# Side-chain swaps in a minibinder against a Rieske domain-containing protein

The target was a Rieske domain-containing protein from a Cyclobacteriaceae bacterium.

Target sequence: MIVKLFSSKKEAIEEVPKGTTRKLVVKNKGYLLIHSNQGFSVSDELCPHQHESLSKGNLNGFNEIICPLHEYRFNLKTGVESANKCSHLTLYQIAVKSDGLYIEI

Starting binder sequence: GPLMVKKKVLEVVKELYELAKKGFKVGKEEKKRLVERMKKIIKELEEEGLEDVANQLGNVNMVMAEIPKYSKKDKEKQVEMIKELEKMAKEIQ

Computed backbone of the complex, before any changes:
């Protein structure tokens, strides 16, 4: 299904500044909207290793989100964990348009 | 203007290549000065509307600023990021 967020790209950036994340709940499932230096990404909220929330995870310069529990690093383009020691993080399709963000979940 | 910030980016790129030859082993104070210098250049790039170059320098800066222990593969990625930054900077007009 497609979910529209915000009323403009400008609003999206104001609500989720670069370097930050925002939790989303859709039909009782948690997702994470991530604003890295490479743009917006959407993932599952929970780390696939032990279900720690990624909402408190840091971003790094390799376009990765870092799980705060065991510091697993997940690529925000592919979802692949950097050492291949963990299941990859599910990423969802997202389109950034002038009238908002469109995510396919 | 754009040509002045282009020169600053390319000077930083040269410095980063020299650090790469040393495996990115740099003293704490030298790293701190370089990171702060890159932050100022990022702001200048944003003021000139050069957002893609600013974002790439920002990624390079974040990797430089972060402590540790990046693997040999991560250091190779760091070099490739610097090469992309150089390519983007050479296209500034």
């Amino acid at each position: 299904m497609i979910v529209k967020l915000f009323s403009s790209k400008k609003e999206a950036i104001e609500e989720v500044p670069k370097g930050t994340t925002r939790k989303l709940v859709v039909k009782n499932k948690g997702y994470l909207l991530i604003h890295s230096n490479q743009g917006f990404s959407v993932s599952d909220e929970l780390c696939p290793h032990q279900h720690e929330s990624l909402s408190k995870g840091n971003l790094n310069g390799f376009n990765e989100i870092i799980c705060p529990l065991h510091e697993y690093r997940f690529n925000l383009k592919t979802g692949v964990e950097s050492a291949n020691k963990c299941s990859h993080l599910t990423l969802y399709q997202i389109a950034v348009k002038s009238d908002g963000l469109y995510i396919e979940i | 203007g754009p040509l002045m910030v282009k020169k600053k980016v390319l000077e930083v790129v040269k410095e980063l290549y020299e650090l790469a030859k040393k495996g990115f082993k740099v003293g704490k104070e030298e790293k701190k000065r370089l990171v702060e210098r890159m932050k100022k250049i990022i702001k200048e790039l944003e003021e000139e509307g050069l957002e893609d170059v600013a974002n790439q320098l920002g990624n390079v800066n974040m990797v430089m600023a972060e402590i540790p222990k990046y693997s040999k593969k991560d250091k190779e990625k760091q070099v490739e990021m610097i090469k992309e930054l150089e390519k983007m900077a050479k296209e500034i007009q």

All structures here were modeled, and every binding effect is a prediction drawn from them, not a measurement.

## N55T

N55T scored above the starting design and became the template, the design on which further swaps were made. On binder helix 3, N55 had hydrogen-bonded to target K18, whereas T55 made a backbone hydrogen bond with target loop residue N37. Packing against N37 also passed from binder N59 to M62, so the helix may have settled more favorably against that loop.

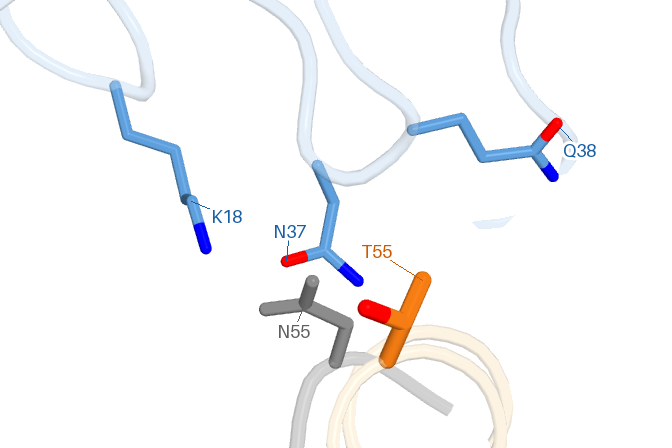
N55T, with the old side chain in gray, the new one in orange, and target K18, N37 and Q38 in blue. The close-ups each come from a single predicted structure, whose polar contacts are dashed; the text goes by what most predictions agree on, which may be fewer bonds.

## K77L + M81A

K77L + M81A was predicted to bind more weakly than the template. On binder helix 4, leucine at 77 still lay against target F62, but alanine at 81 lost methionine's contact with that ring. Reduced hydrophobic cover was a plausible cause, though neither swap was tested alone.

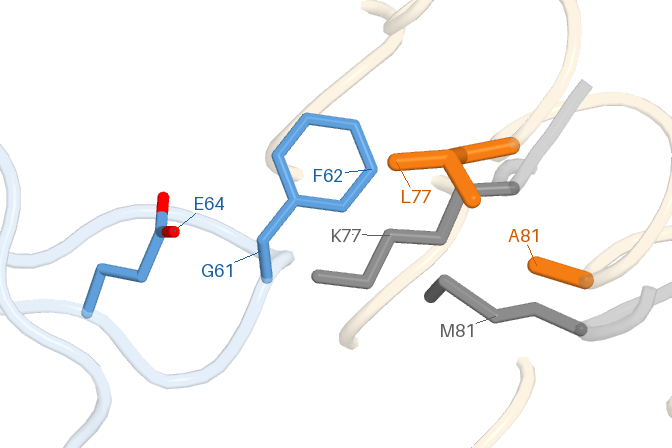
K77L + M81A beside target G61, F62 and E64.

## E66T + K77N

E66T + K77N came out far behind in the prediction. Binder E66 had no stable contact and T66 only grazed target L59 and N60, while N77 stayed against target F62. Binder N59 and I67 gained packing, but T55 lost its bond to target N37, and M62 left target N37 and G61. That rearrangement may have cost more than it returned.

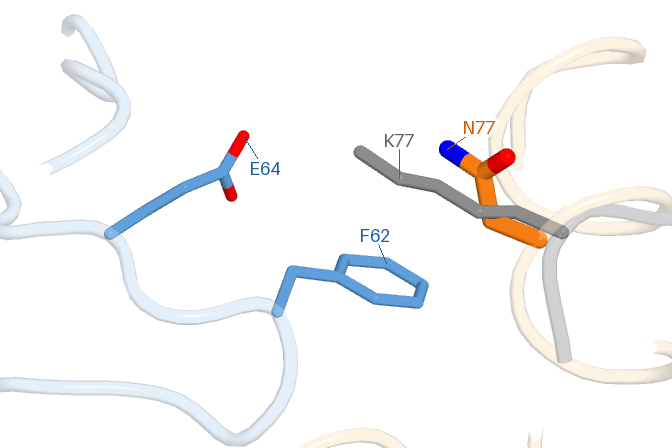
K77N with target F62 and E64.

## V63A + K69E

The candidate with V63A + K69E underperformed in silico. Binder A63 kept valine's contacts with target G61 and F62, and E69 lost lysine's faint touch on target I66. New contacts formed, including a hydrogen bond from binder E66 to target N58, but the hold of T55 and M62 on target N37 was again lost, a possible reason for the drop.

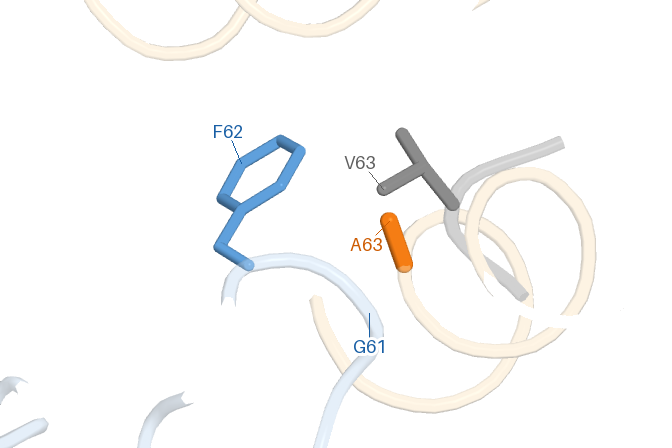
V63A next to target G61 and F62.

## K77R

K77R was predicted to impair binding severely. Arginine kept lysine's packing against target F62 and added a salt bridge to target E64, but it also brought its positive charge near target R73. Repulsion between the two arginines may have outweighed the new ion pair.

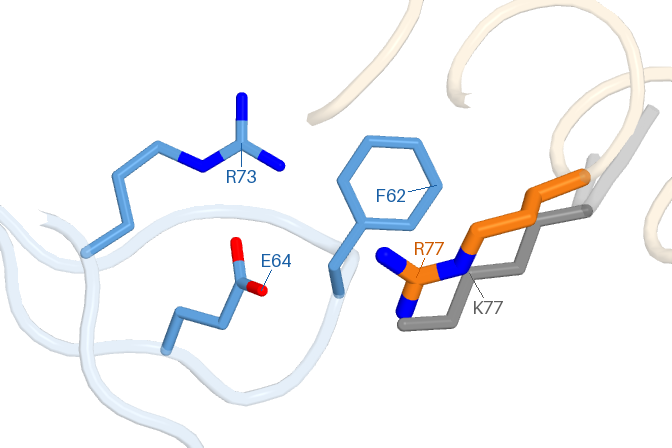
K77R among target F62, E64 and R73.

## E66D

E66D scored about level with the template and was not kept. Neither acid made a lasting contact with the target from this helix 3 position, which probably explained why shortening the side chain mattered little.

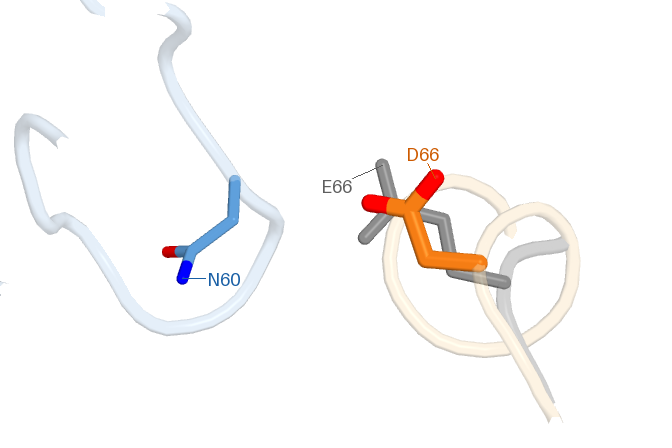
E66D near target N60.

## N59S + K75L

N59S + K75L was predicted to improve binding, and both swaps joined T55 in the template. Serine preserved asparagine's hydrogen bond to target N37, while binder position 75 had no steady target contact before or after. A smaller polar group may have fitted the loop more easily, but the contacts did not reveal which swap helped.

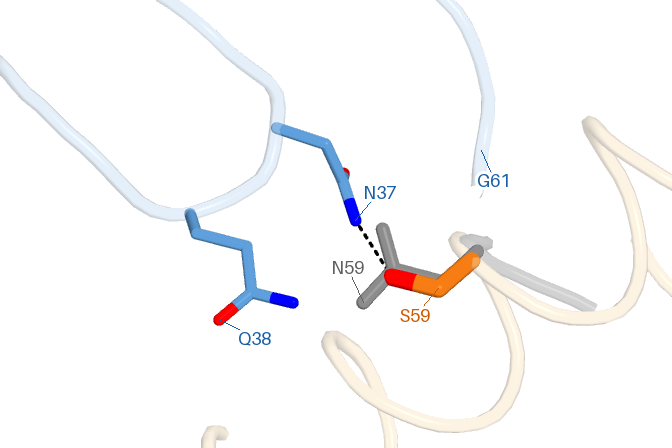
N59S facing target N37, Q38 and G61.

## M62F + M81L

M62F + M81L scored far below the new template. Binder M62 had spanned target N37, N60 and G61, whereas phenylalanine reached only the last two. L81 still rested on target F62. A rigid ring may have followed this surface less well than flexible methionine, although the branched leucine could have shared the blame.

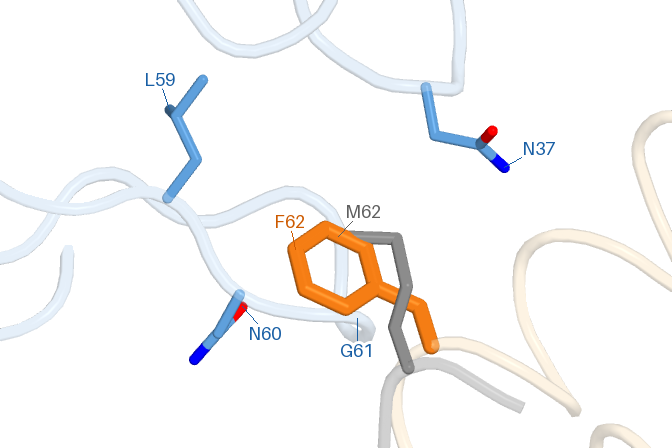
M62F with target N37, L59, N60 and G61.

## Y70F + D74A

Y70F + D74A fell far behind in the prediction. In the template, binder loop residue Y70 and helix 4 residue D74 both pressed against target F62, and D74 formed a salt bridge with target R73. The candidate could not be placed reliably, so its contacts were unknown. Alanine cannot form that ion pair, which offered one possible explanation.

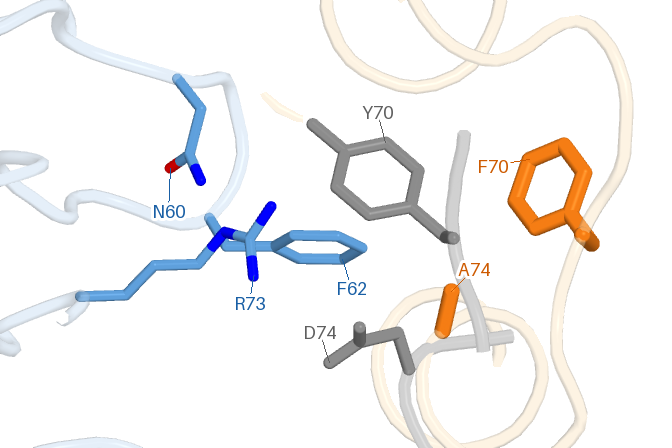
Y70F + D74A alongside target N60, F62 and R73.

## V63L + E66L

With V63L + E66L, the binder was predicted to bind much more weakly. L63 met target G61 and F62 as valine had, and L66, like the glutamate in this template, only brushed target N60. Binder S59 gained packing on target G61, while T55 lost its packing on target Q38. Extra bulk at 63 may have nudged the helix, but these modest changes did not explain so large a loss.

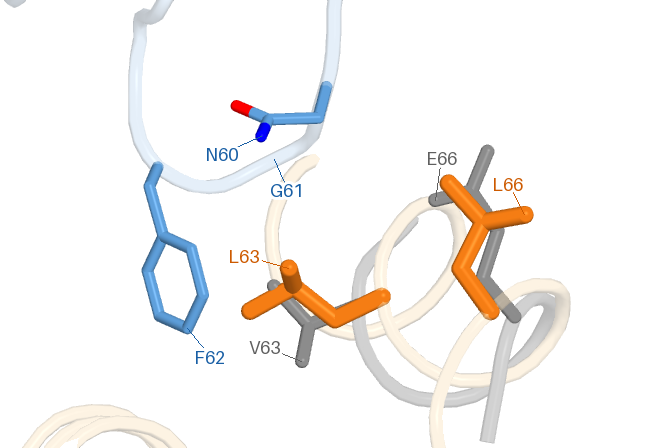
V63L + E66L beside target N60, G61 and F62.

## Y70D + M81V

Y70D + M81V underperformed badly in silico. Both original side chains had lain against target F62, and the model gave no dependable arrangement for their replacements. A short acid and a short branched side chain would probably cover an aromatic ring less well than tyrosine and methionine.

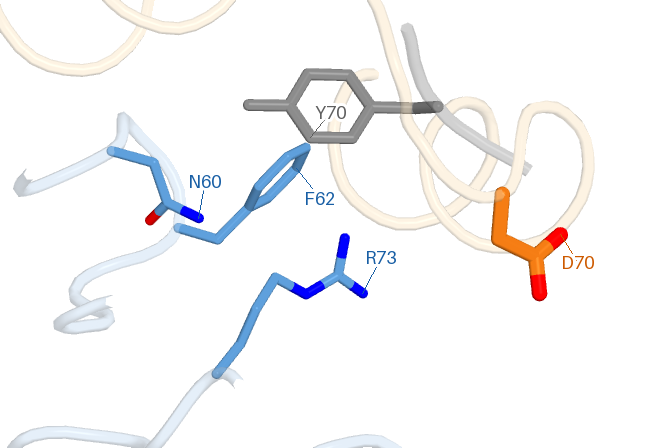
Y70D with target N60, F62 and R73.

## S59H + Y70Q

S59H + Y70Q was predicted to impair binding sharply. Binder S59 had hydrogen-bonded to target N37, and Y70 had packed against target F62. The new complex was too uncertain to read, leaving crowding by histidine and loss of the aromatic ring at 70 as possible causes.

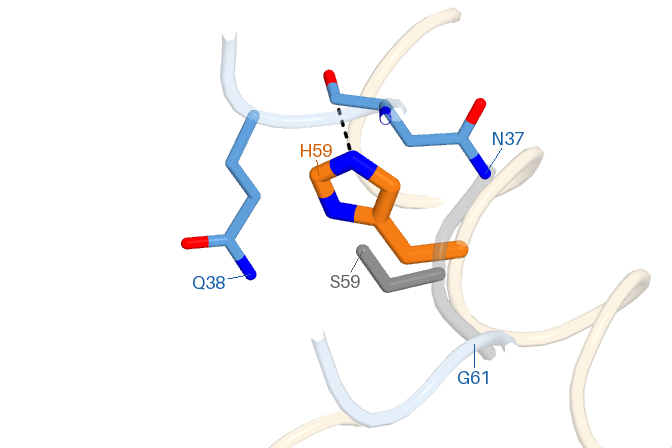
S59H near target N37, Q38 and G61.

## G58H + M81Q

G58H + M81Q left the prediction essentially unchanged, and the template stayed. Where binder G58 had hardly reached target N37, histidine packed against it and formed a hydrogen bond. Q81 kept the contact with target F62, but T55 slipped off target Q38. Gains and losses may have canceled out.

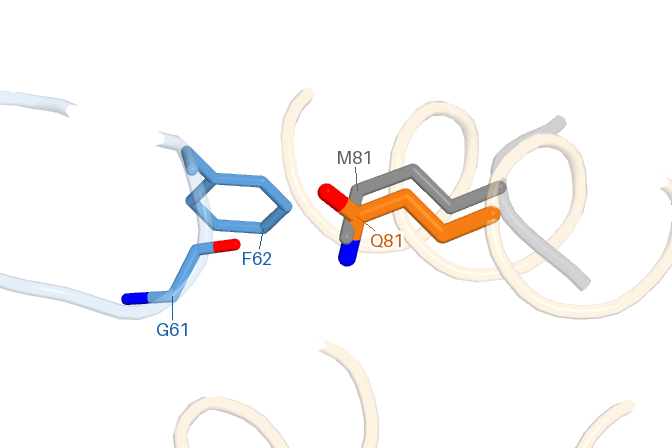
M81Q next to target G61 and F62.

## P68E + Q78F

P68E + Q78F outperformed the template in silico, and both swaps were carried forward. On binder helix 4, Q78 had only skimmed target F62, whereas phenylalanine packed against it. Contact between the two aromatic rings was the likelier source of the gain. Binder position 68 made no steady contact in either form, though replacing proline might have steadied helix 3.

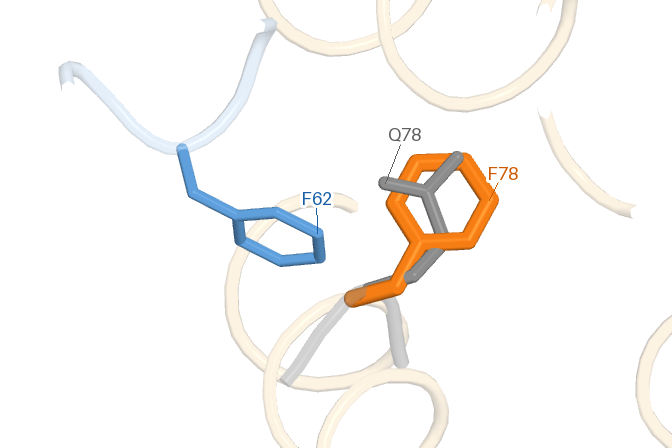
Q78F with target F62.

## S59E + F78Q

S59E + F78Q scored far below the updated template. Returning to glutamine gave up most of binder position 78's contact with target F62. E59 traded serine's hydrogen bond to target N37 for one to Q38 and lay across both residues and G61, while binder M62 lost N37 and T55 shifted its packing from Q38 to N37. Either the lost ring or the longer, charged side chain could have been responsible.

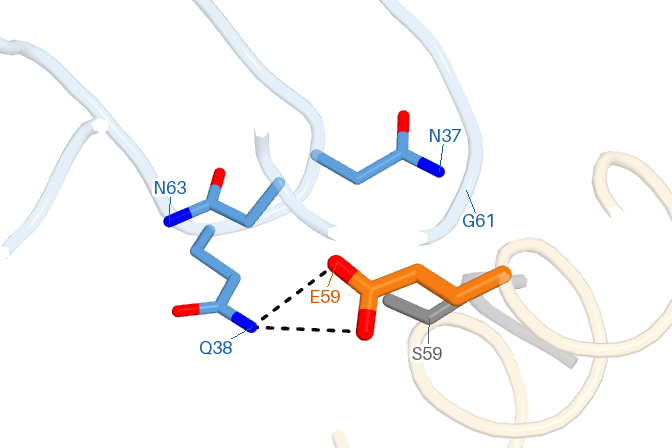
S59E among target N37, Q38, G61 and N63.

## Y70F + D74E

The Y70F + D74E candidate was predicted to bind far more weakly. Binder E74 retained both the packing on target F62 and the salt bridge to target R73, but F70 no longer held any stable contact. The longer acid may have preserved the ion pair at the expense of the neighboring loop's position.

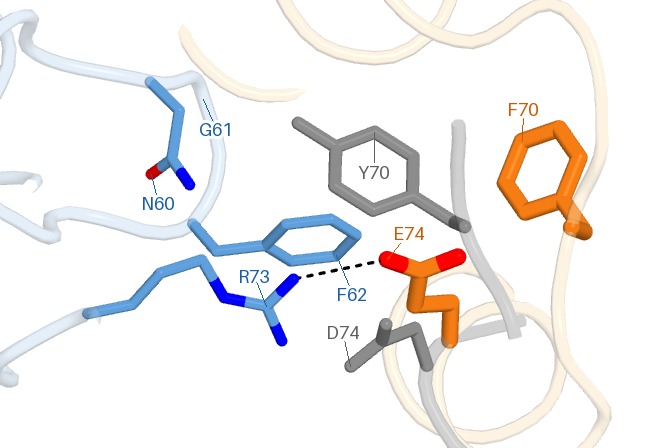
Y70F + D74E beside target N60, G61, F62 and R73.

## Y70F

Y70F alone came out about even with the template and was not adopted. Phenylalanine kept the contact with target F62 and also lay against target R73, so tyrosine's hydroxyl appeared dispensable. This pointed to the binder D74 swaps, alone or in concert with F70, as the cause of the large losses in both Y70F pairs.

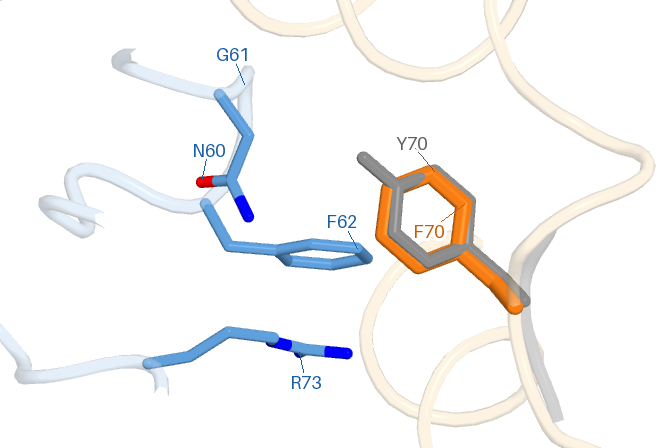
Y70F with target N60, G61, F62 and R73.

## S59A + V63A

S59A + V63A came out far behind in the prediction. Without a hydroxyl, binder A59 lost the hydrogen bond to target N37 and only grazed N37, Q38 and G61. A63 kept target F62 but lost G61. Trimming both side chains probably loosened the fit of helix 3, though their shares could not be separated.

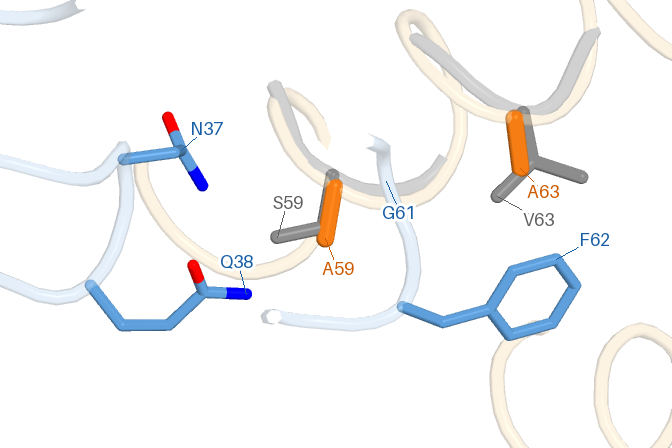
S59A + V63A facing target N37, Q38, G61 and F62.

## N55T + N59S + P68E + K75L + Q78F

The best design was the template carrying these five swaps. It scored far above the starting design, and its interface was modeled with confidence.

Final binder sequence: GPLMVKKKVLEVVKELYELAKKGFKVGKEEKKRLVERMKKIIKELEEEGLEDVATQLGSVNMVMAEIEKYSKKDLEKFVEMIKELEKMAKEIQ

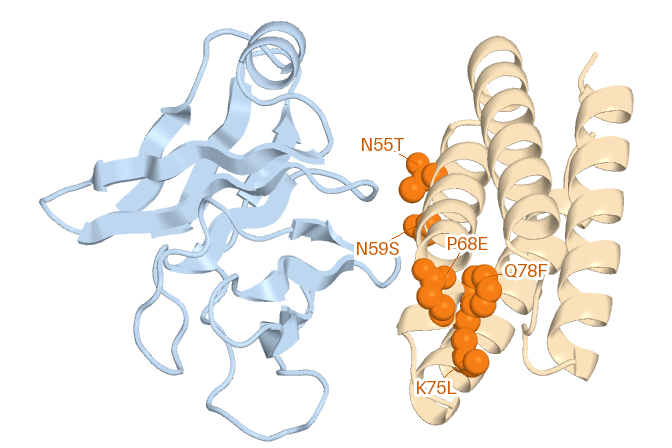
The whole final complex, with the target in pale blue, the binder in pale orange and the side chains that differ from the start as orange spheres.

## What the predictions favored

The predictions favored a binder that surrounded target F62, using V63, Y70, D74, F78 and M81. Either tyrosine or phenylalanine served at 70, and phenylalanine at 78 was part of a gain. Methionine at 81 was the safest choice, with glutamine tolerated in one pair. Aspartate at 74 paired with target R73, and candidates carrying alanine or glutamate there fell far behind.

Along target N37, Q38, N60 and G61, the preferred binder residues were threonine at 55, a small hydrogen-bonding serine at 59, flexible methionine at 62 and valine at 63.

The predictions argued against arginine at binder position 77, near target R73. Less directly, because the swaps came in pairs, they also argued against histidine, glutamate or alanine at 59, phenylalanine at 62, alanine or leucine at 63, and nonaromatic polar residues at 70.